# A nanobody at the helix and loops of a glutaminase

The starting design is a 120-residue nanobody that sits against a helix and neighboring loops of glutaminase (glsA) from Synechocystis sp. All structures and binding effects here are computed, so experiments might show something different.

Target: MGIGVNSDPKVVHHQSIPKPNAMAIANYRAITTKQWQTWVEAARLQALNGKLPQYIPQLSLVDPGNFALDIGDQNGIIYEAGDTDLTFSLMSVVKPFLWLYILHHRGWQWAEQKVGDRPSHLPFNSVEQLEQDGGYPRNTMVNSGAICLAGHIPGATIEQRCENFLTWLNHTAQCQLWLDQELLASVHSLPNPRNLAIAHLLAAKGYVEDATLALETYNQLCCLSGCLKDLFKLGLMLQCPQPPLQPDTTARVKATMAKAGLYEMSEAFFRRTGFICKSGVSGLILACLPAPSPTIFACYSPPLNEEGNPVAPLALLEFLAEFTSRN

Starting nanobody: EVQLVESGGGLVQPGGSLRLSCAASGFTFSSYGMAWYRQAPGKGRELVATIYSGGSTSYADSVKGRFTISRDNAKNTLYLQMNSLRPEDTAVYYCATSQWLEYGHKYDYWGQGTLVTVSS

In silico complex, binder last:
């Protein structure tokens, strides 16, 4: 497709980019180092117009030029760029793994009584959507679903519940995640009336037993932090589950990510690309890519677009999607 | 048409200073982030310094504390102040930006570059 021309400002070429069964379903190992470098350069240039989130003070202070990328499979890294020792919070990227935890320990039949598996028609933090649905959360990628599930992690205290989840996740994915106490203090320093209202509505409708316990457990889970290697291993666990994780369980998590993992763009992006993604406002995208072998894309770049998705990681995924469609 | 024109390169001794300029035209300069890149002979192009559309800045580790990116929106000019120059800073320096058209395509624009040589 032509690029760099001063032409039609309202181009509707949706059908002009045919999407055949690309023979490659993509051989990402065939991409040259020079091509990767060109795409990373272009993606980071696009991020010049992104913005840091302003509503969480610790996130607004990070170096916007931070960048780390791993793409690979169970056989190893295909391409790596940036500073992979940078640390970051998971924020919303924790939600697929909370869903995985609940499905693994409680099963689908129990879980569907607490949370749905459908997209939301209103924003991810909408109290109004939860009210319209009688307190039954639309899915686990929105705050109501995640707060609900956090309220069902076993433990006598918030700290025990968070530790139970963290220990399980680190063991199962072979990660070294930790609870970032400074970030948690920052989260506590600002009121979140929408999440508070969600937690109380869940409790009033019988979806959680204790609104305060559910909300505070959720807050701690969002402050779990790690580095790019940890994010890659989380993706590997979804793509290549090992016993005792069942493949059906990770498949359900990925199905929810495809419907709801990128805010408003989730379904359209998945239908166009086949990429299964979860974004987080710290600047993360974790994606499961269709390929002859299960492939993981893990990327950190703090500047966000208007929807709250990271600019450079999305641009890289768009470049990969174009590569897949041409090959 | 978008144009970016760098100037201010030259030969300088180690430890010296230079100030690069990038004159921008053909777009609303104040609305877009800008970056400086450099390319040494036989090497790939690398990011040096960035000024984001919101005004925050970022630097490569190799230049942090020595280089300062700035802009003058009234003059549509981007600057790179380079102090404590080292032979390793020898490169062609480019300014760059990224913009989008309403139909969703994004375009990268680069200047022609200005050569900086740090040598005794």
């Amino acid at each position: 497709m032509g690029i760099g021309v001063n032409s039609d400002p309202k181009v509707v070429h949706h059908q002009s980019i045919p999407k055949p069964n690309a023979m490659a379903i993509a051989n990402y190992r065939a991409i040259t180092t020079k091509q990767w470098q060109t795409w990373v350069e272009a993606a980071r240039l696009q991020a010049l117009n992104g913005k840091l989130p302003q509503y969480i003070p610790q996130l607004s202070l990070v170096d916007p030029g931070n960048f780390a990328l791993d793409i690979g499979d169970q056989n190893g890294i295909i391409y790596e760029a940036g500073d992979t020792d940078l640390t970051f919070s998971l924020m919303s990227v924790v939600k697929p793994f909370l869903w995985l935890y609940i499905l693994h320990h409680r099963g689908w039949q129990w879980a569907e009584q607490k949370v749905g598996d459908r997209p939301s028609h209103l924003p991810f933090n909408s109290v109004e959507q939860l009210e319209q649905d009688g307190g039954y959360p639309r899915n686990t990628m929105v705050n109501s679903g995640a707060i609900c599930l956090a309220g069902h992690i076993p433990g006598a205290t918030i700290e025990q519940r968070c530790e139970n989840f963290l220990t399980w996740l680190n063991h199962t994915a072979q990660c070294q995640l930790w609870l970032d106490q400074e970030l948690l203090a920052s989260v506590h320093s600002l009121p979140n009336p929408r999440n508070l209202a969600i937690a109380h509505l869940l409790a009033a409708k019988g979806y959680v037993e204790d609104a305060t316990l559910a909300l505070e457990t959720y807050n701690q889970l969002c402050c779990l932090s790690g580095c790019l290697k940890d994010l890659f291993k989380l993706g590997l666990m979804l793509q290549c589950p090992q016993p005792p994780l069942q493949p059906d369980t990770t498949a359900r998590v990925k199905a929810t990510m495809a419907k709801a993992g990128l805010y408003e763009m989730s379904e359209a992006f998945f239908r166009r690309t086949g990429f299964i993604c979860k974004s987080g406002v710290s600047g993360l995208i974790l994606a499961c890519l269709p390929a002859p072998s299960p492939t993981i894309f893990a990327c950190y770049s703090p500047p966000l677009n208007e929807e709250g998705n990271p600019v450079a990681p999305l641009a890289l995924l768009e470049f990969l999607a174009e590569f897949t469609s041409r090959n | 048409e978008v144009q970016l024109v760098e100037s201010g390169g030259g030969l300088v001794q180690p430890g010296g200073s230079l100030r690069l300029s990038c004159a921008a035209s053909g777009f609303t300069f104040s609305s877009y982030g800008m970056a400086w890149y450099r390319q040494a002979p036989g090497k790939g192009r690398e990011l040096v310094a960035t000024i984001y559309s919101g005004g925050s800045t970022s630097y490569a580790d190799s230049v942090k504390g020595r280089f300062t990116i700035s802009r003058d929106n009234a003059k549509n000019t981007l600057y790179l102040q380079m102090n404590s120059l080292r032979p390793e800073d020898t490169a062609v320096y480019y300014c760059a930006t990224s913009q989008w058209l309403e139909y969703g395509h994004k375009y990268d624009y680069w200047g022609q570059g200005t050569l900086v040589t740090v040598s005794s």

Numbering runs sequentially along each chain, with no antibody scheme. The binder's framework and third binding loop, CDR3, cover the target helix at Glu41, Leu45 and Gln46. CDR1 meets target Leu48 and Asn49, while CDR2 reaches from the helix to the target's Asp63–Gly65 loop. Each mutant is made from, and compared with, the best design so far.

## CDR2 and the end of the helix

What does T50G+S56R do? Binder Thr50 rests against target Leu48, and binder Ser56 grazes target Pro64.

Result: Predicted binding is far weaker. The nanobody has no reliable placement, so contacts cannot explain the loss.

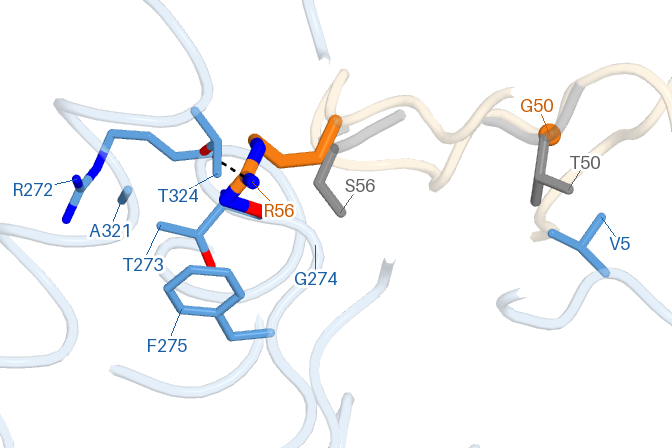
T50G+S56R near target Arg272 and Phe275, with the old binder laid onto the new pose, old side chains gray, new ones orange and target residues blue. Here and below, any dashes link polar atoms that lie close in one sampled model; the text goes by what most predictions agree on, which may be fewer bonds.

How does S56W+T97E fare? Both binder residues make only light contact, Ser56 with target Pro64 and Thr97 with target Leu45 and Leu48.

Result: Predicted affinity is much lower, and the pose is uncertain. Added bulk or a charge near the leucines could be responsible.

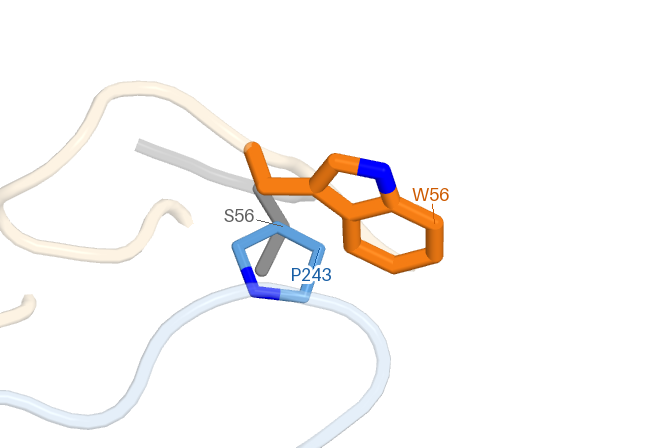
S56W near target Pro243, with the old binder overlaid on the new pose.

What about Y52I+E102V? Binder Tyr52 nestles among target Ala47, Leu48, Pro64 and Pro303 and hydrogen-bonds to the target backbone at Pro64 and Gly65. Binder Glu102 has no lasting contact.

Result: Predicted binding is greatly reduced, with no dependable pose. Losing tyrosine's ring and hydroxyl is a plausible cause, though that replacement is not tested alone.

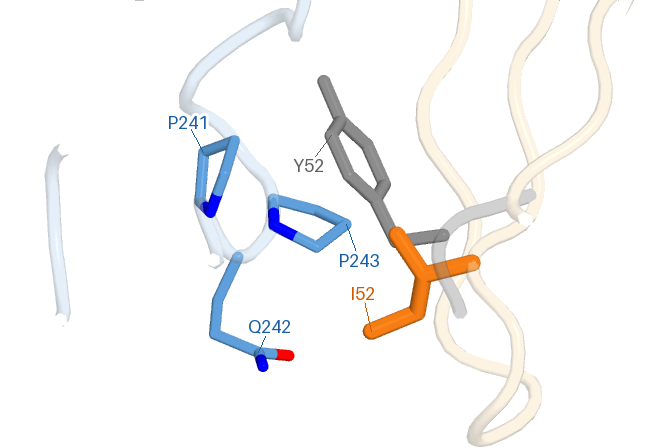
Y52I near target Pro241, Gln242 and Pro243, with the old binder overlaid on the new pose.

What follows from T50G+L101S? Binder Thr50 leans on target Leu48, while binder Leu101 has no regular partner.

Result: Predicted binding is weaker. Binder Gly50 only brushes target Leu48, binder Ala35 loses that leucine, and binder Ser58 loses its hydrogen bonds to target Asp63 and Gly65. These losses may outweigh a new bond from binder Tyr37 to the backbone of target Glu41.

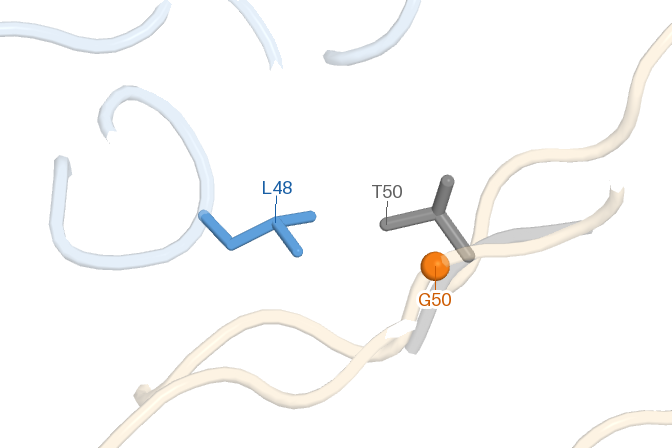
T50G beside target Leu48.

## CDR2 and CDR3 along the helix

How does T50G+K106F compare? Binder Thr50 contacts target Leu48, and binder Lys106 lies against target Gln46.

Result: Predicted binding is stronger, making this the best design so far. Binder Phe106 lies against target Gln46, and binder Gly50 skims target Leu48. The pose shifts, bringing binder Ser53 against target Asn49 and binder Asp108 against target Ala42, although binder Tyr52 loses its bond to target Gly65. Since T50G also appears in losing mutants, the aromatic ring is the likelier help, perhaps by offering glutamine a broad, flat surface.

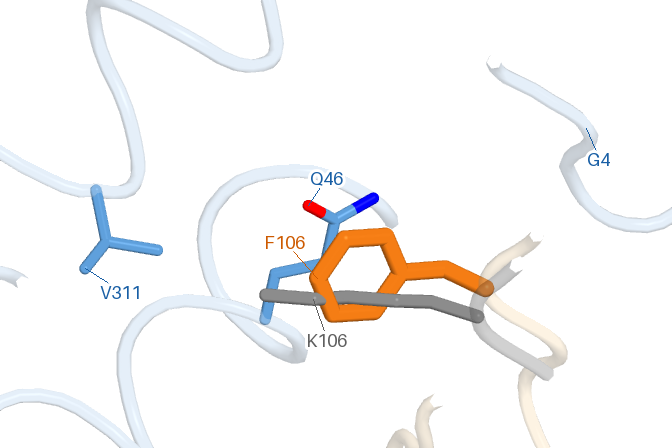
K106F with target Gly4, Gln46 and Val311.

What happens with Y52W+F106K? Binder Tyr52 sits among target Ala47, Leu48, Pro64 and Pro303, and binder Phe106 covers target Gln46.

Result: Predicted affinity is far lower. Binder Trp52 keeps those neighbors and bonds to the target backbone, while binder Lys106 hydrogen-bonds to target Gln46. But the pose moves, breaking binder Arg45's salt bridge to target Glu41 and binder Ser53's backbone bond to target Leu48. The larger ring may fit at the expense of contacts elsewhere.

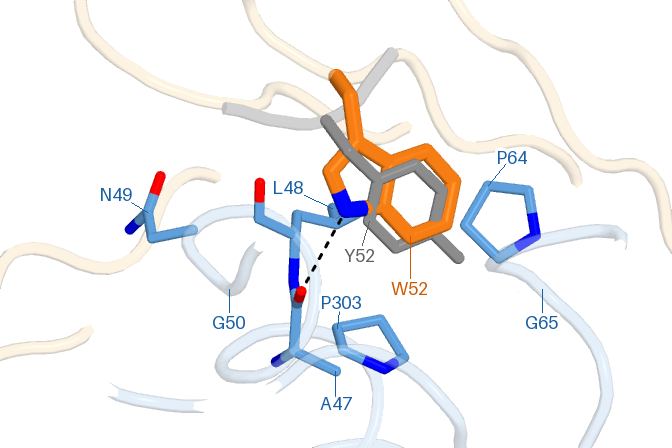
Y52W among target Ala47, Leu48, Pro64 and Pro303.

Where does G54E+F106K lead? Binder Gly54 grazes target Lys51, and binder Phe106 meets target Gln46.

Result: Predicted binding is much weaker. Binder Glu54 forms no salt bridge with target Lys51. In the shifted pose, binder Ala35 loses target Leu48 and binder Ser58 loses its bond to target Asp63. The loop may need glycine's flexibility, though removing the phenylalanine could also matter.

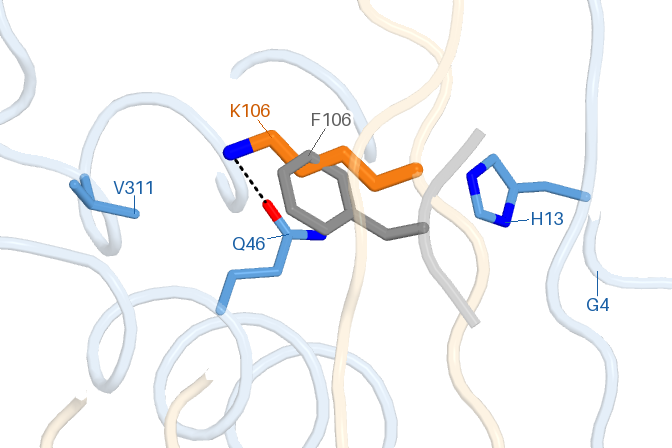
F106K with target His13, Gln46 and Val311.

What does W100R do alone? Binder Trp100 touches target Asn49 in the starting design, but has no consistent contact in the best design so far.

Result: Predicted binding is improved, and W100R is carried forward with T50G+K106F. Binder Arg100 also lacks a steady partner. As the pose shifts, binder Ser56 settles against target Pro64 and binder Asp108 leaves target Ala42. The gain belongs to this replacement, but the contacts do not clearly explain it.

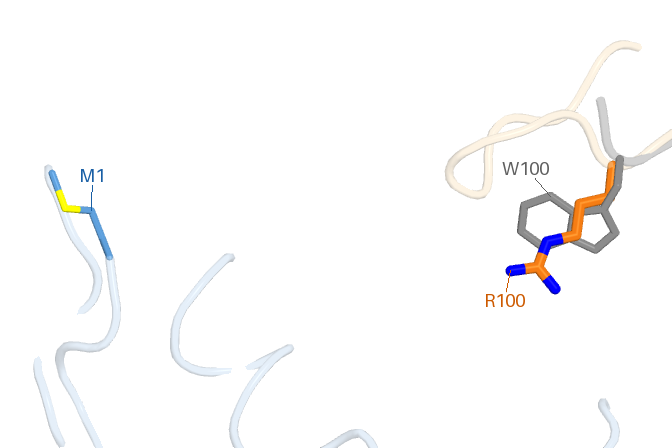
W100R with target Met1.

## The Asp63 loop and the helix face

What comes of S58T+R100W+F106K? Binder Ser58 touches target Pro64 and hydrogen-bonds to target Asp63 and the Gly65 backbone. The other replacements restore starting residues at binder Arg100, which has no stable contact, and Phe106, which touches target Gln46.

Result: Predicted binding is sharply reduced. Binder Thr58 keeps the bond to target Asp63 and touches target Gly65, but loses the backbone bond and the proline contact. Its extra methyl may crowd the loop, adding to any cost of the reversions.

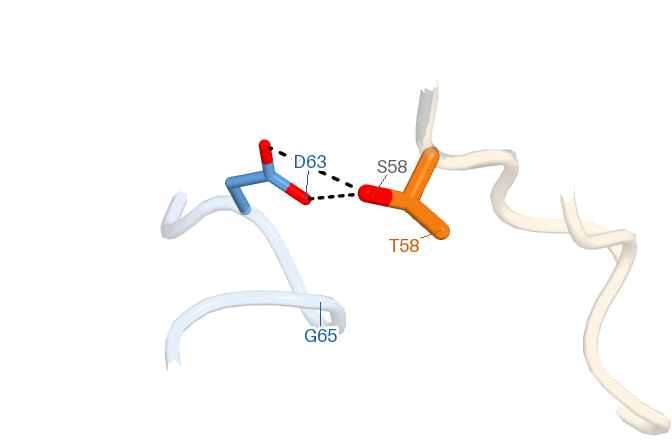
S58T beside target Asp63 and Gly65, with the old binder overlaid on the new pose.

How about G50S+R100W+F106K? Binder Gly50 brushes target Leu48, binder Arg100 has no fixed partner, and binder Phe106 rests on target Gln46.

Result: Predicted affinity is lower. Binder Ser50 still only brushes the leucine, and the pose shifts, separating binder Ala35 from it. A hydroxyl may offer little in this greasy spot, but the reversions cloud the picture.

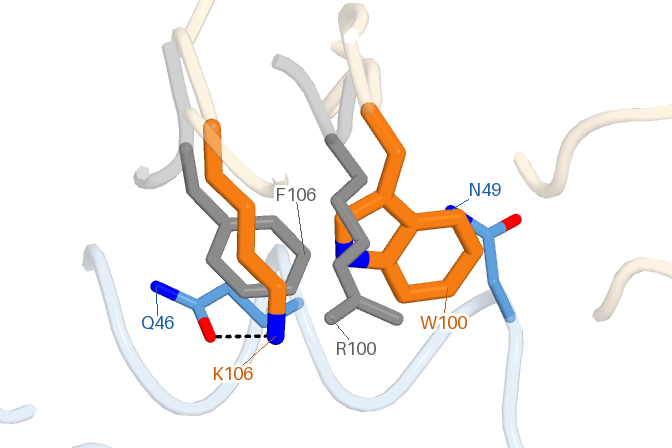
R100W+F106K with target Gln46 and Asn49.

What is the effect of S58E+R100W+F106K? Binder Ser58 bonds to the target's Asp63 loop, and of binder Arg100 and Phe106, only the latter has a steady contact, target Gln46.

Result: Predicted binding is far weaker, and no trustworthy pose emerges. Repulsion between the new glutamate and target Asp63 is one possible contributor.

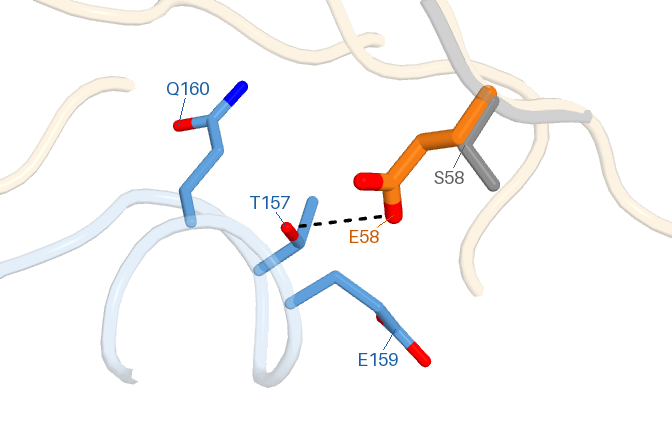
S58E near target Thr157, Glu159 and Gln160, with the old binder overlaid on the new pose.

How does G50A+R100W+F106K turn out? It adds a methyl at binder Gly50, which skims target Leu48, alongside the same two reversions.

Result: Predicted affinity is slightly lower. Binder Ala50 touches the leucine lightly, and binder Lys106 lies against target Gln46. This mutant differs from the serine version only at binder position 50 and loses less, suggesting that alanine suits the site better.

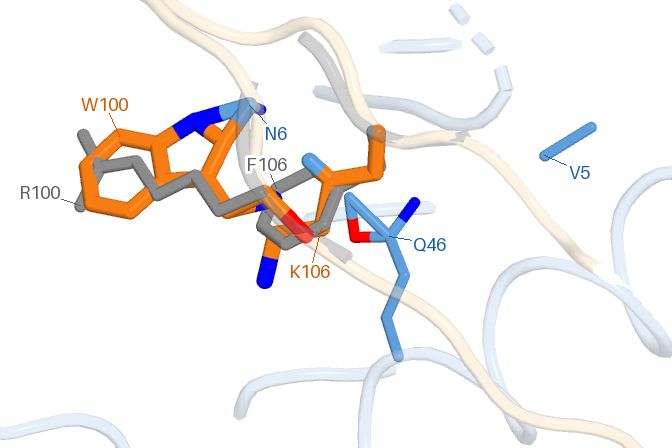
R100W+F106K with target Val5, Asn6 and Gln46.

What does S31D+R100W+F106K bring? Here the two reversions accompany a replacement at binder Ser31, which just reaches target Asn49 from CDR1.

Result: Predicted binding is reduced. Binder Asp31 and Trp100 make no lasting contact, and binder Lys106 stays against target Gln46. Such small contact changes leave the loss unexplained.

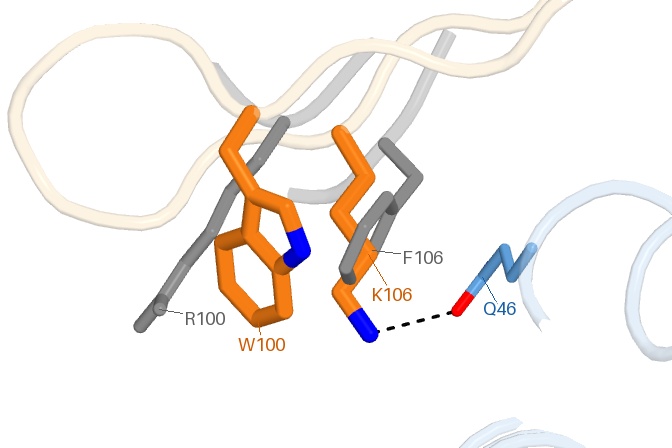
R100W+F106K with target Gln46.

What happens with G50A+F106W+D108Q? Binder Gly50 grazes target Leu48, binder Phe106 covers target Gln46, and binder Asp108 leans on target Leu45.

Result: Predicted binding is slightly stronger, and all three replacements are kept. Binder Trp106 both touches and hydrogen-bonds to target Gln46, binder Gln108 spans target Ala42 and Leu45, and binder Ala50 remains a light contact. A ring that donates a hydrogen bond and a neutral side chain beside nonpolar residues may both help, but no replacement can be credited alone.

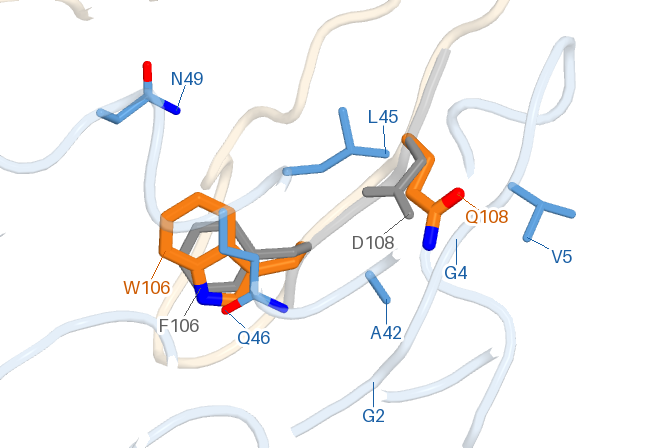
F106W+D108Q near target Ala42, Leu45 and Gln46, with the old binder overlaid on the new pose.

## The whole interface

The best design overall is the starting nanobody with T50A+W100R+K106W+D108Q. Its predicted binding is far stronger than the start's, and its interface is modelled with confidence.

Final nanobody: EVQLVESGGGLVQPGGSLRLSCAASGFTFSSYGMAWYRQAPGKGRELVAAIYSGGSTSYADSVKGRFTISRDNAKNTLYLQMNSLRPEDTAVYYCATSQRLEYGHWYQYWGQGTLVTVSS

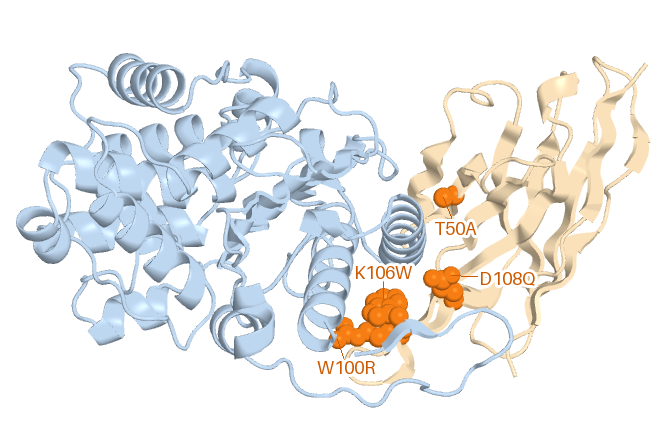
The final complex, with the target pale blue, the binder pale orange and side chains that differ from the start as orange spheres.

The predictions favor a binder that grips the target's helix and Asp63 loop together. On the helix, binder Tyr37 and Trp110 cover target Glu41 and Leu45, binder Arg45 pairs with target Glu41, and binder Ala35 meets target Leu48. The backbones of binder Gly33, Ser53 and Ser98 secure the helix end. At the loop, they favor keeping binder Tyr52 and the small hydroxyl side chain of Ser58, joined in the final design by a salt bridge from binder Lys64 to target Asp63.

Around that core, the favored binder has a small residue such as alanine at 50, arginine at 100, an aromatic ring at 106 and perhaps neutral glutamine at 108. The predictions argue against isoleucine or tryptophan at 52, glutamate at 54, bulky residues at 56, and threonine or glutamate at 58, although each is tested only alongside other replacements.